Reading an antibody interface on a rhodanese domain, one mutant at a time

What does this target offer a binder? The surface covered here combines a nonpolar loop near the start of the chain, the acidic end of a helix, and a nearby patch holding an aromatic ring and a positive charge. The target is a rhodanese domain-containing protein from an Acidobacteriota bacterium, and the binder is an antibody Fv with a heavy chain (HC) and a light chain (LC). All structures and outcomes here come from computation: they reflect how good an interface is predicted to be, and no experiment stands behind them.

Target sequence: MDFILSISGEELYEAISRGNDFVLADICPAESFKPGLIPGAINLPWSQISELAEQVITSKDAEIVVFSTNWDAGATVACTVELIEMGYTNVRFYIRELNHLIETSRKFESVFKSSQIVAA

Starting binder, HC then LC: VH: EVQLVESGAEVKKPGSSVKVSCMASGGTRSLPNTSWVRQAPGQGLEWMGGIDSKEGETNYAQKFQGRVTITADASTSTVYMELSSLRSEDTAVYYCARELTLQIEGSDRVMMEVWGQGTTVTVSS VL: QSALTQPASLSGSPGQSITISCSGSSSDIGDDSYVSWYQQHPGKAPKLIIYDMFISFSGVSDRLSGSKSGTTASLTISGLQAEDEADYYCSSDDDDDYFVFGGGTKLTVL

Predicted complex (target, then binder):
């Protein structure tokens, strides 16, 4: 892969609205993560991504969208690069309007859930 | 934690050629795109060209077209830059850099994410 | 001459804010064209510090931010410190070349 790809707000809306099985990963610190704030999202803290990613996301071809509720676009891109370096083949990042993501996730809560969550 | 290590300093005569190497180590990702950037003493940065080492495609700045050749050896994770017909004004530090390309809303944005330590090339009579 | 124009030098006092400009054509810095910023200390390789106006890379302080207005991009350093004394370069695409740097700005902290 020669490119690190973003996902647009429109693409994200469509993916969530279809109920696609993919991973929506919030890289904020674990202490900042609020379960249910963004229905369907999982926490994959940036400081622990190398330790946790393979436990949480077991398929290397899983579709993954990385974002941050604490608004850290640099960390979001860096985490995307790290996942690609670990061998994940379908990773994109979202660095646009967080409110759009929140509203979309809430609107489609009944149909969307991240597909590969490993219980702690 | 990718690192780029360049070959050692060179002293060359006008009219000759120089070939600088850039070896990548660390990380598990292929380094598909590598750029060469030079900096003359007391001057700014000047992009010379780059290569997509997976596809072998090259791009050269117009100023260097015809004098620069960039090649890659994937088996050793090494990229080479050769500059021919050297002149005294080619005296500079030559950097290799790993490109990172982000696609945001259909637009490509290129940046030089990781840099080698630089190779000093001196061209003197 | 460089397609991206930067002031040759700027200075500021510790604790102040300073802004480095990078001006280009609409094809170099326009609605869909963004710049990156590099910092270079004497004797060292350049270091990528900001991609676009949004993204700061690892090791970059919260004190640095980027912005864009029209065909001018700006790098702002707040709370100026001695370690900010360096050369700063913007970069972008070029119509004729794949990549281009601005002429560079020497920042002095007095």
């Amino acid at each position: 892969m020669d490119f690190i790809l973003s996902i647009s707000g429109e693409e994200l809306y469509e993916a969530i609205s279809r109920g696609n099985d993919f991973v929506l990963a919030d890289i904020c610190p674990a202490e900042s993560f609020k379960p249910g704030l963004i229905p369907g999202a999982i926490n994959l803290p940036w400081s622990q991504i190398s330790e946790l990613a393979e436990q949480v996301i077991t398929s290397k071809d899983a579709e993954i969208v990385v974002f941050s509720t604490n608004w850290d676009a640099g960390a979001t891109v860096a985490c995307t690069v790290e996942l690609i370096e670990m061998g994940y083949t379908n990773v994109r990042f979202y660095i646009r309007e967080l409110n759009h993501l929140i509203e979309t996730s809430r609107k489609f809560e009944s149909v969307f859930k991240s597909s590969q969550i490993v219980a702690a | 934690e990718v690192q780029l290590v360049e070959s050692g300093a060179e002293v060359k005569k006008p009219g000759s050629s120089v070939k600088v190497s850039c070896m990548a180590s660390g990380g598990t990702r292929s380094l598909p795109n590598t750029s060469w950037v030079r900096q003359a003493p007391g001057q700014g940065l000047e992009w010379m060209g780059g290569i997509d080492s997976k596809e072998g495609e090259t791009n050269y700045a117009q100023k260097f077209q015809g004098r620069v050749t960039i090649t890659a050896d994937a088996s050793t994770s090494t990229v080479y830059m050769e500059l021919s017909s050297l002149r005294s004004e080619d005296t500079a530090v030559y950097y290799c850099a790993r490109e990172l390309t982000l696609q945001i809303e259909g637009s490509d944005r290129v940046m030089m994410e990781v840099w080698g330590q630089g190779t000093t090339v001196t061209v003197s009579s | 001459q460089s397609a991206l124009t930067q002031p040759a030098s700027l200075s500021g006092s510790p604790g102040q804010s300073i802004t480095i400009s990078c001006s280009g054509s609409s094809s170099d810095i326009g609605d869909d064209s963004y710049v990156s910023w590099y910092q270079q200390h004497p004797g060292k390789a350049p270091k990528l510090i900001i991609y676009d106006m949004f993204i700061s890379f690892s090791g970059v302080s919260d004190r640095l931010s980027g912005s864009k207005s029209g065909t001018t991009a700006s790098l702002t350093i707040s709370g100026l410190q001695a370690e900010d004394e360096a050369d700063y370069y913007c970069s972008s695409d070029d119509d004729d070349d794949y990549f281009v740097f601005g002429g560079g700005t020497k920042l002095t902290v007095l």

Residues are numbered sequentially along each chain, not by an antibody scheme. In the starting model, the third heavy-chain loop does most of the work. HC T101 and Q103 pair backbone to backbone with target I4 and S6, L100 and L102 cover I4, and I104 meets F93. Around them, HC R29 and R98 form salt bridges with target E85, and HC E105 forms one with target R96. The light chain adds I55 against A73.

What happens if this loop takes on one new charge and loses another? The first mutant makes two swaps, HC Q103->E and HC D108->L. Q103 touches target F3 and L5 and pairs with I4 and S6, while D108 only grazes F3. The predicted effect is positive, and this becomes the best design so far. E103 keeps the backbone pairing and the L5 contact, and L108 now sits firmly against F3. A nonpolar side chain probably suits that ring better than a charged one, though the two swaps are not separated.

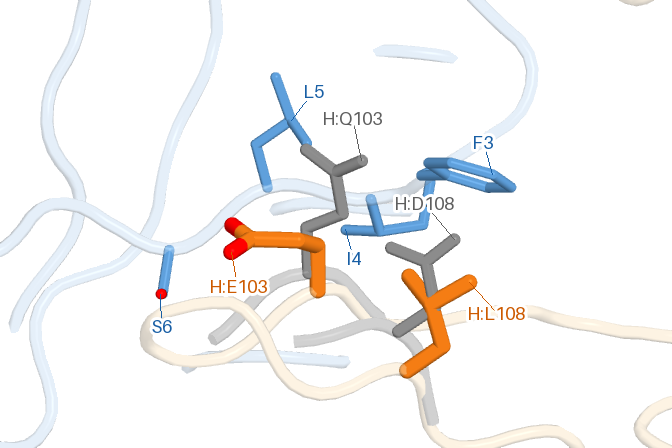
HC Q103->E and D108->L near target F3, I4, L5 and S6, with old side chains gray, new ones orange and target residues blue. Here and below, any dashes link polar atoms that lie close in one sampled model; some don't hold up in repeat predictions, and the text doesn't count them.

Can the edges of the loop be changed freely? The next mutant carries HC T101->V, HC S107->K, HC R109->Y and LC D93->Y. T101 touches F3 and pairs with I4; the other three have no lasting contact with the target. Predicted affinity is essentially unchanged, so the best design so far stays. V101 keeps both of T101's contacts, and the other new residues still reach nothing, which probably explains the flat result.

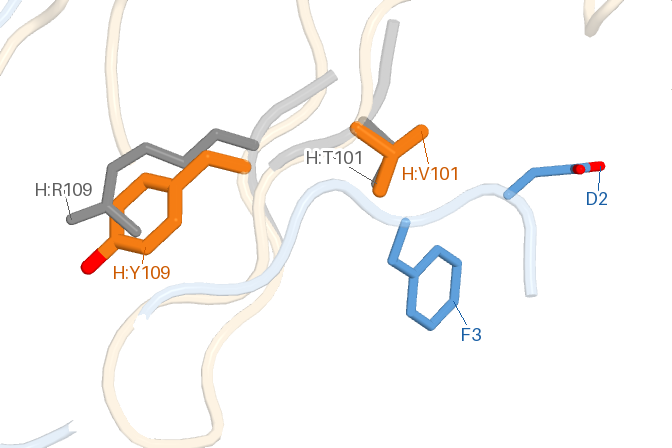
HC T101->V and R109->Y, with target D2 and F3.

What if the charge at 103 is reversed? Here HC E103->R is joined by HC G27->N. E103 pairs with I4 and S6 and touches L5, while G27 lies at the margin of E85. This mutant is expected to be a much weaker binder, and it is set aside. The model no longer places the binder reliably, so there are no new contacts to read, and nothing shows which swap does the harm.

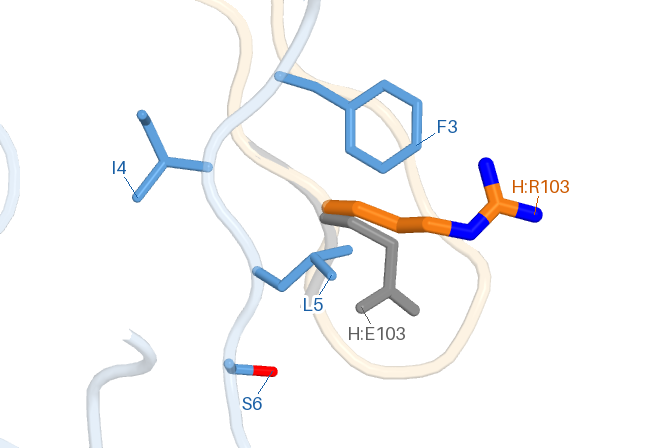
HC E103->R, with target F3, I4, L5 and S6.

How much does the nonpolar side chain at 102 matter? This mutant combines HC L102->P with HC R29->H, HC T101->S and LC F54->S. L102 covers target I4 and V77, T101 touches F3 and pairs with I4, F54 grazes A73 and I95, and R29 has no steady partner in the best design so far. The swaps are predicted to destabilize the complex severely, and that design is kept. No dependable pose remains. P is smaller than L and may cover I4 and V77 poorly, but with four swaps together that is only a suspicion.

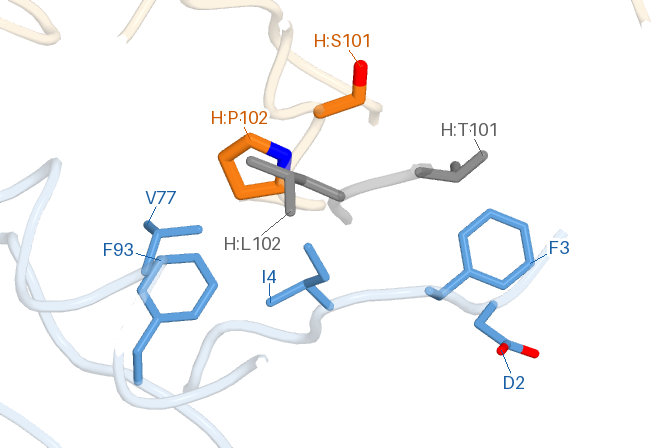
HC L102->P and T101->S, with target D2, F3, I4, V77 and F93.

What does a negative charge do beside another negative charge? HC K54->D tests this, alongside HC G27->I, HC T28->V and HC I104->L. K54 forms a salt bridge with target D2, I104 meets F93, and G27 and T28 lie at the margin of E85. Predicted affinity is lower, and the mutant is not carried forward. L104 still covers F93 and adds I95, V28 rests on E85, and LC S58 gains W46. D54, however, now faces D2 with the same charge, and that repulsion is a likely part of the loss.

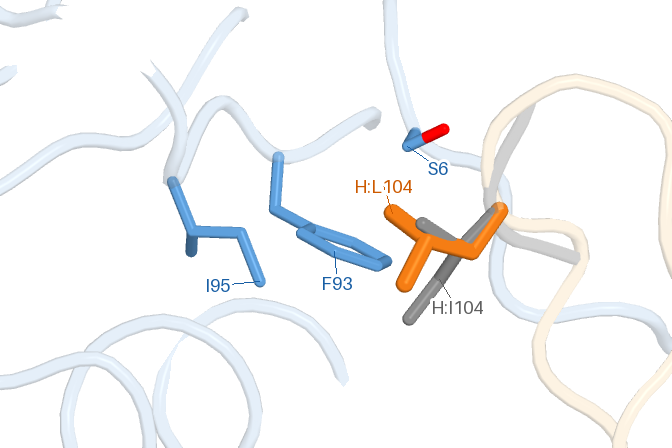
HC I104->L, with target S6, F93 and I95.

Can the loop give up its charged partners? The swaps are HC R98->I, HC E103->K, HC E105->P and LC S56->F. R98 forms a salt bridge with E85, E105 forms one with R96 and also a backbone hydrogen bond to S6, E103 pairs with I4 and S6, and S56 skims G74 and A75. The complex is predicted to be far less stable, and the best design so far stands. The pose is lost. I98 and P105 carry no charge, so neither salt bridge can form, which probably contributes, but the share of each swap is unknown.

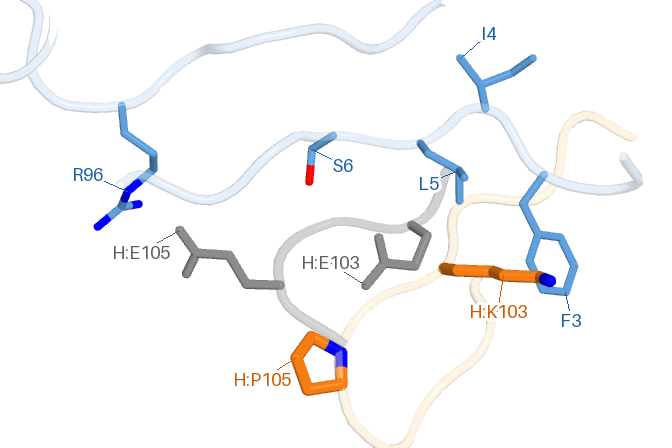
HC E103->K and E105->P laid onto the earlier design's pose, with target F3, I4, L5, S6 and R96.

What does one nonpolar residue do at the edge of the first heavy-chain loop? The only swap is HC S30->L, and S30 has no steady contact with the target. The prediction barely moves, and the mutant is not adopted. L30 finds no partner either, while LC I55 loses its contact with A73. A side chain that reaches nothing probably has little to add.

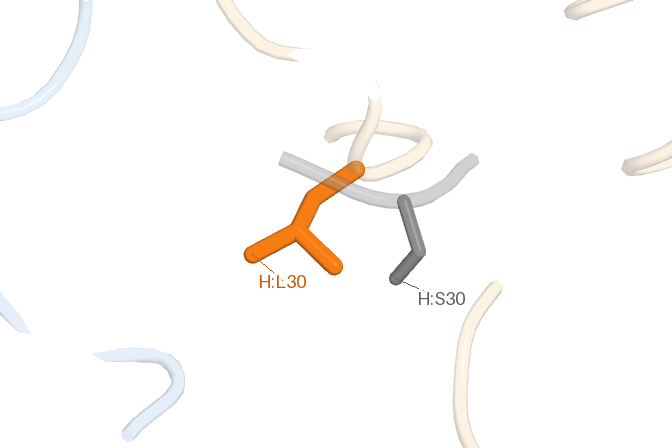
HC S30->L, with no target residue close enough to be drawn.

Is the length of the acid at 105 important? HC E105->D is tested alone. E105 forms a salt bridge with target R96, lies against it, and makes a backbone hydrogen bond to S6. Predicted affinity holds level, so the best design so far is unchanged. D105 keeps the salt bridge but loses the other contacts. The shorter side chain has the same charge, which is probably what matters most here.

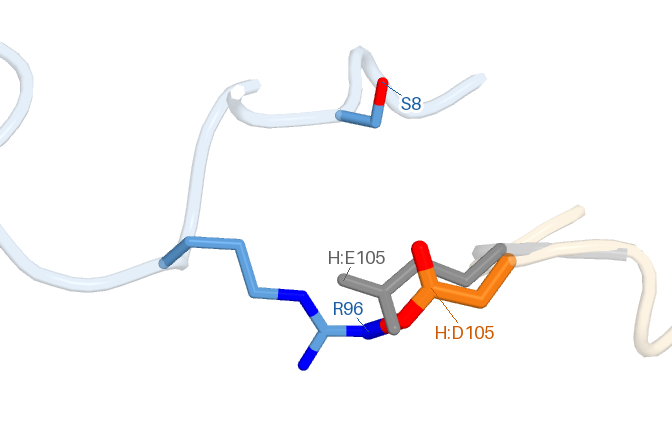
HC E105->D, with target S8 and R96.

Does the backbone pairing need particular side chains? This mutant takes HC S30->L, HC T101->G, HC E103->K and LC M53->V. T101 touches F3 and pairs with I4, E103 pairs with I4 and S6 and touches L5, and S30 and M53 reach nothing steady. The result is predicted to be on a par with the best design so far, which stays. G101 and K103 both keep their pairing, though G101 gives up F3. HC N33 gains M1, and HC V110 gains M1 and F3. These gains may offset the loss.

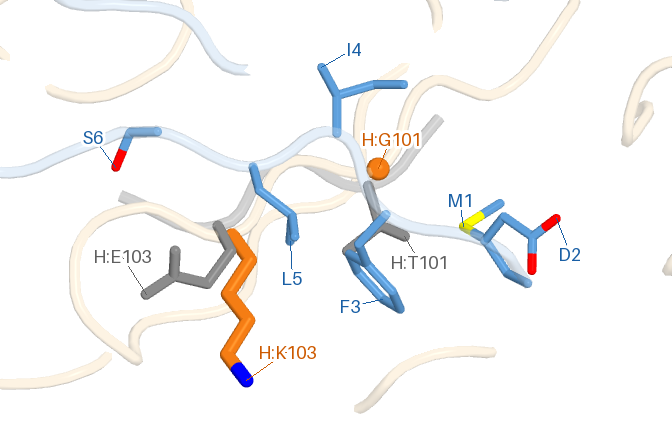
HC E103->K and T101->G, with target M1, D2, F3, I4, L5 and S6.

What if several neighbors in the loop change at once? The swaps are HC L100->E, HC T101->I, HC E103->M and HC I104->L. L100 covers I4, T101 touches F3 and pairs with I4, E103 pairs with I4 and S6, and I104 meets F93. This mutant is expected to be a far weaker binder and is dropped. No trustworthy pose survives. E100 would bring a charge to nonpolar I4, a plausible source of trouble, but the swaps cannot be told apart.

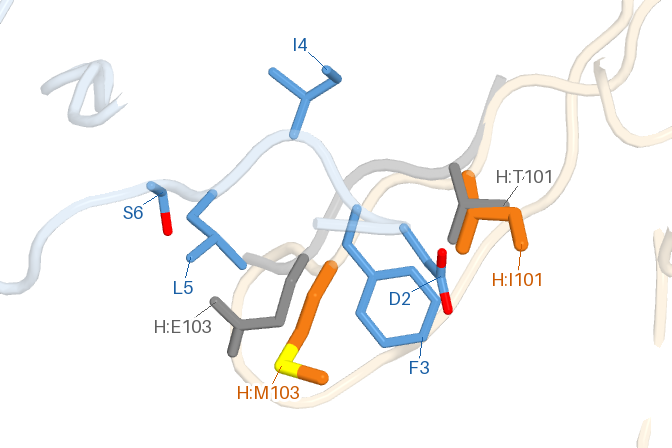
HC E103->M and T101->I laid onto the earlier design's pose, with target D2, F3, I4, L5 and S6.

Does position 101 need a side chain at all? HC T101->G removes it and changes nothing else. T101 touches F3 and pairs with I4. The swap is predicted to stabilize the complex, and this mutant becomes the best design so far. G101 keeps the pairing and gives up F3, while HC T28 gains contact and a hydrogen bond with E85, and HC N33 gains M1. With less bulk at 101, the neighbors may settle closer to the target.

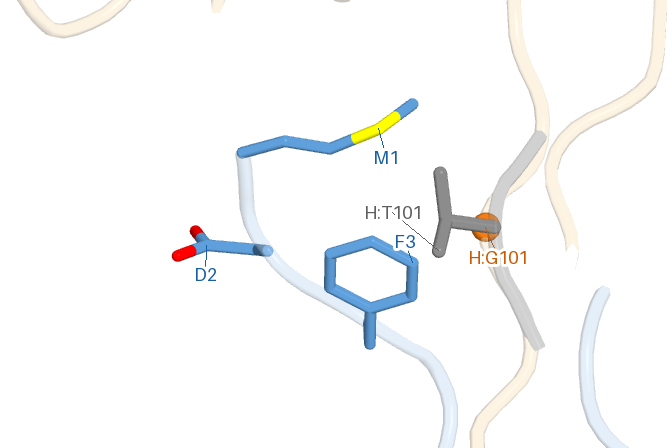
HC T101->G, with target M1, D2 and F3.

What if 101 now receives an acid? HC G101->D comes with HC R109->Y, LC Y51->H and LC S58->N. G101 pairs with I4, R109 grazes F3, Y51 grazes V77, and S58 grazes W46 and A78. This is expected to be a weaker binder, so the best design so far keeps its G101. D101 still pairs with I4 and touches F3, and HC I104 gains S6. But HC N33, D52 and V110 all lose M1, which probably costs more than is gained. No single swap can be blamed.

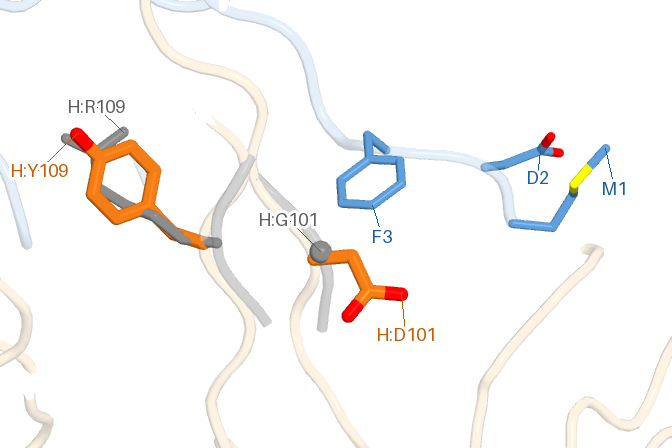
HC G101->D and R109->Y, with target M1, D2 and F3.

Is there room for an aromatic ring at 27? HC G27->F is the only swap, and G27 lies at the margin of target E85. The predicted effect is negative, and the mutant is not kept. F27 has no steady contact of its own, while HC T28 loses its packing against E85 and HC R29 loses its salt bridge there. A likely reason is size: F is much larger than G.

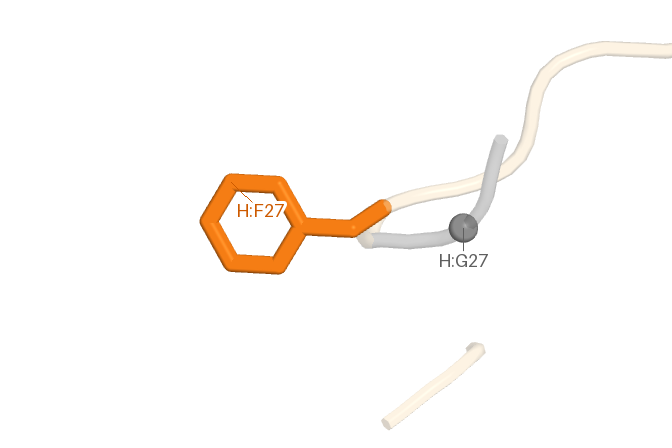
HC G27->F, with the old binder laid onto the new pose and no target residue close enough to be drawn.

Does a shorter acid matter at the far end of the third loop? HC E113->D is made alone, and E113 only skims V81. No real change is predicted, and the best design so far remains. D113 has no steady contact. T28 and R29 again lose contacts with E85, yet LC F54 gains A73 and V77, which may balance them. So losing those E85 contacts does not by itself settle an outcome.

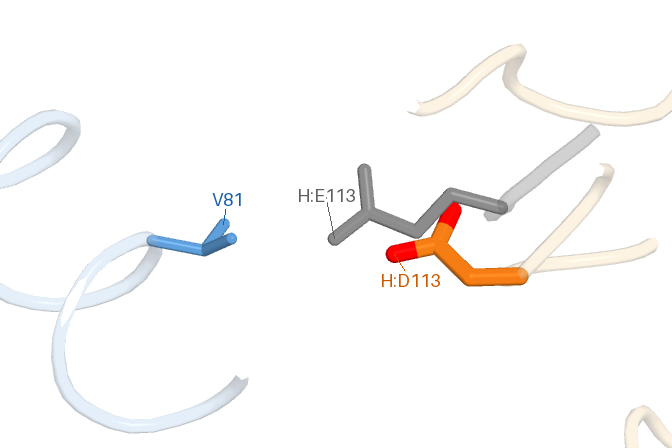
HC E113->D, with target V81.

And if 27 receives something small? HC G27->S replaces the glycine at the margin of E85. Predicted affinity stays about where it was, and the swap is not carried forward. S27 stays near E85, although T28 loses its contact and hydrogen bond there. S is only slightly larger than G, which probably makes it easier to accommodate.

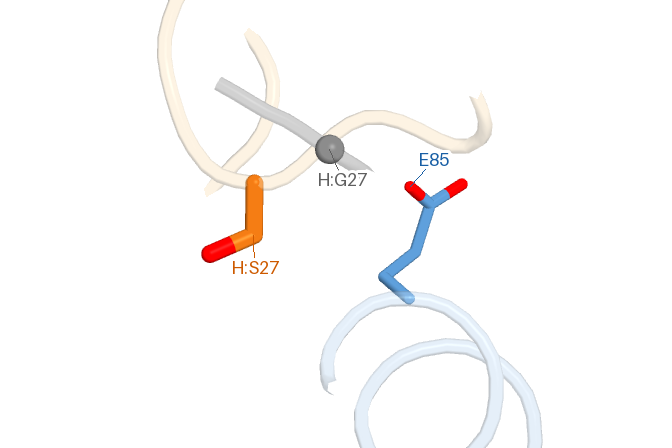
HC G27->S, with target E85.

Can changes around the rim work together? This mutant combines HC S30->L, HC E105->D, LC S56->R and LC D93->Y. E105 has its salt bridge with R96 and its backbone hydrogen bond to S6, S56 grazes G74, and S30 and D93 reach nothing steady. Predicted affinity is higher, and this becomes the best design so far. L30 now rests on I84, a nonpolar match that may help. D105 keeps the salt bridge, R56 stays at the margin of G74, and Y93 still reaches nothing. The gain belongs to the set, since S30->L and E105->D each made little difference alone in an earlier background.

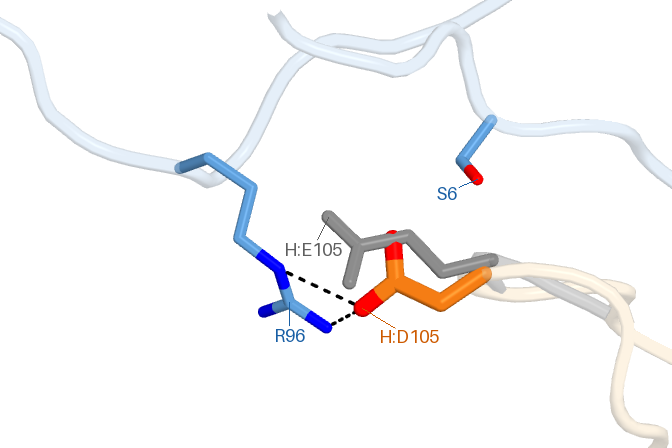
HC E105->D, with target S6 and R96.

That mutant is the overall best, predicted to bind far more strongly than the starting design. Its swaps from the start are HC S30->L, T101->G, Q103->E, E105->D and D108->L, with LC S56->R and D93->Y.

Best design, HC then LC: VH: EVQLVESGAEVKKPGSSVKVSCMASGGTRLLPNTSWVRQAPGQGLEWMGGIDSKEGETNYAQKFQGRVTITADASTSTVYMELSSLRSEDTAVYYCARELGLEIDGSLRVMMEVWGQGTTVTVSS VL: QSALTQPASLSGSPGQSITISCSGSSSDIGDDSYVSWYQQHPGKAPKLIIYDMFIRFSGVSDRLSGSKSGTTASLTISGLQAEDEADYYCSSYDDDDYFVFGGGTKLTVL

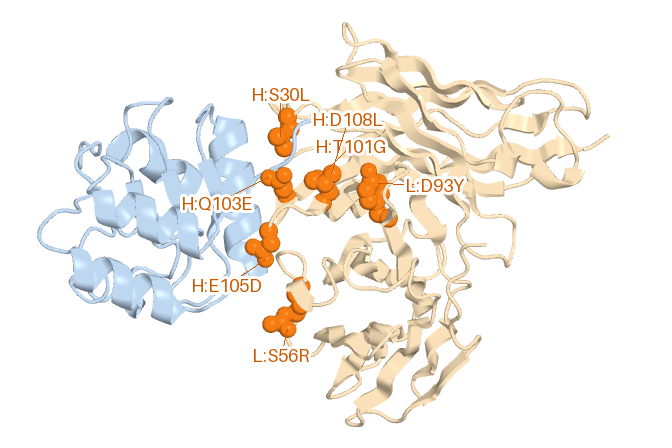
The whole final complex, target pale blue and binder pale orange, with the side chains that differ from the start as orange spheres.

So what does this target want from a binder? The predictions favor a third heavy-chain loop that pairs through its backbone with target I4 and S6. At HC 101, G is favored over T, and it keeps that pairing. At HC 103, E is in the best design; K is tolerated in one combination, but K, R and M also appear in mutants that lose their pose, so the position calls for caution. HC 102 carries a nonpolar L over I4 and V77, HC 104 a nonpolar side chain against F93, and HC 108 an L against F3. HC 105 suits an acid, D or E, facing R96. HC K54 faces D2, and an acid there is best avoided. HC 27 favors a small residue, G or S, over F. HC L30 may help where it can reach I84. One loose end remains: HC R109 sits near R96 with the same charge, yet Y at 109 brought no predicted gain in either combination that carried it.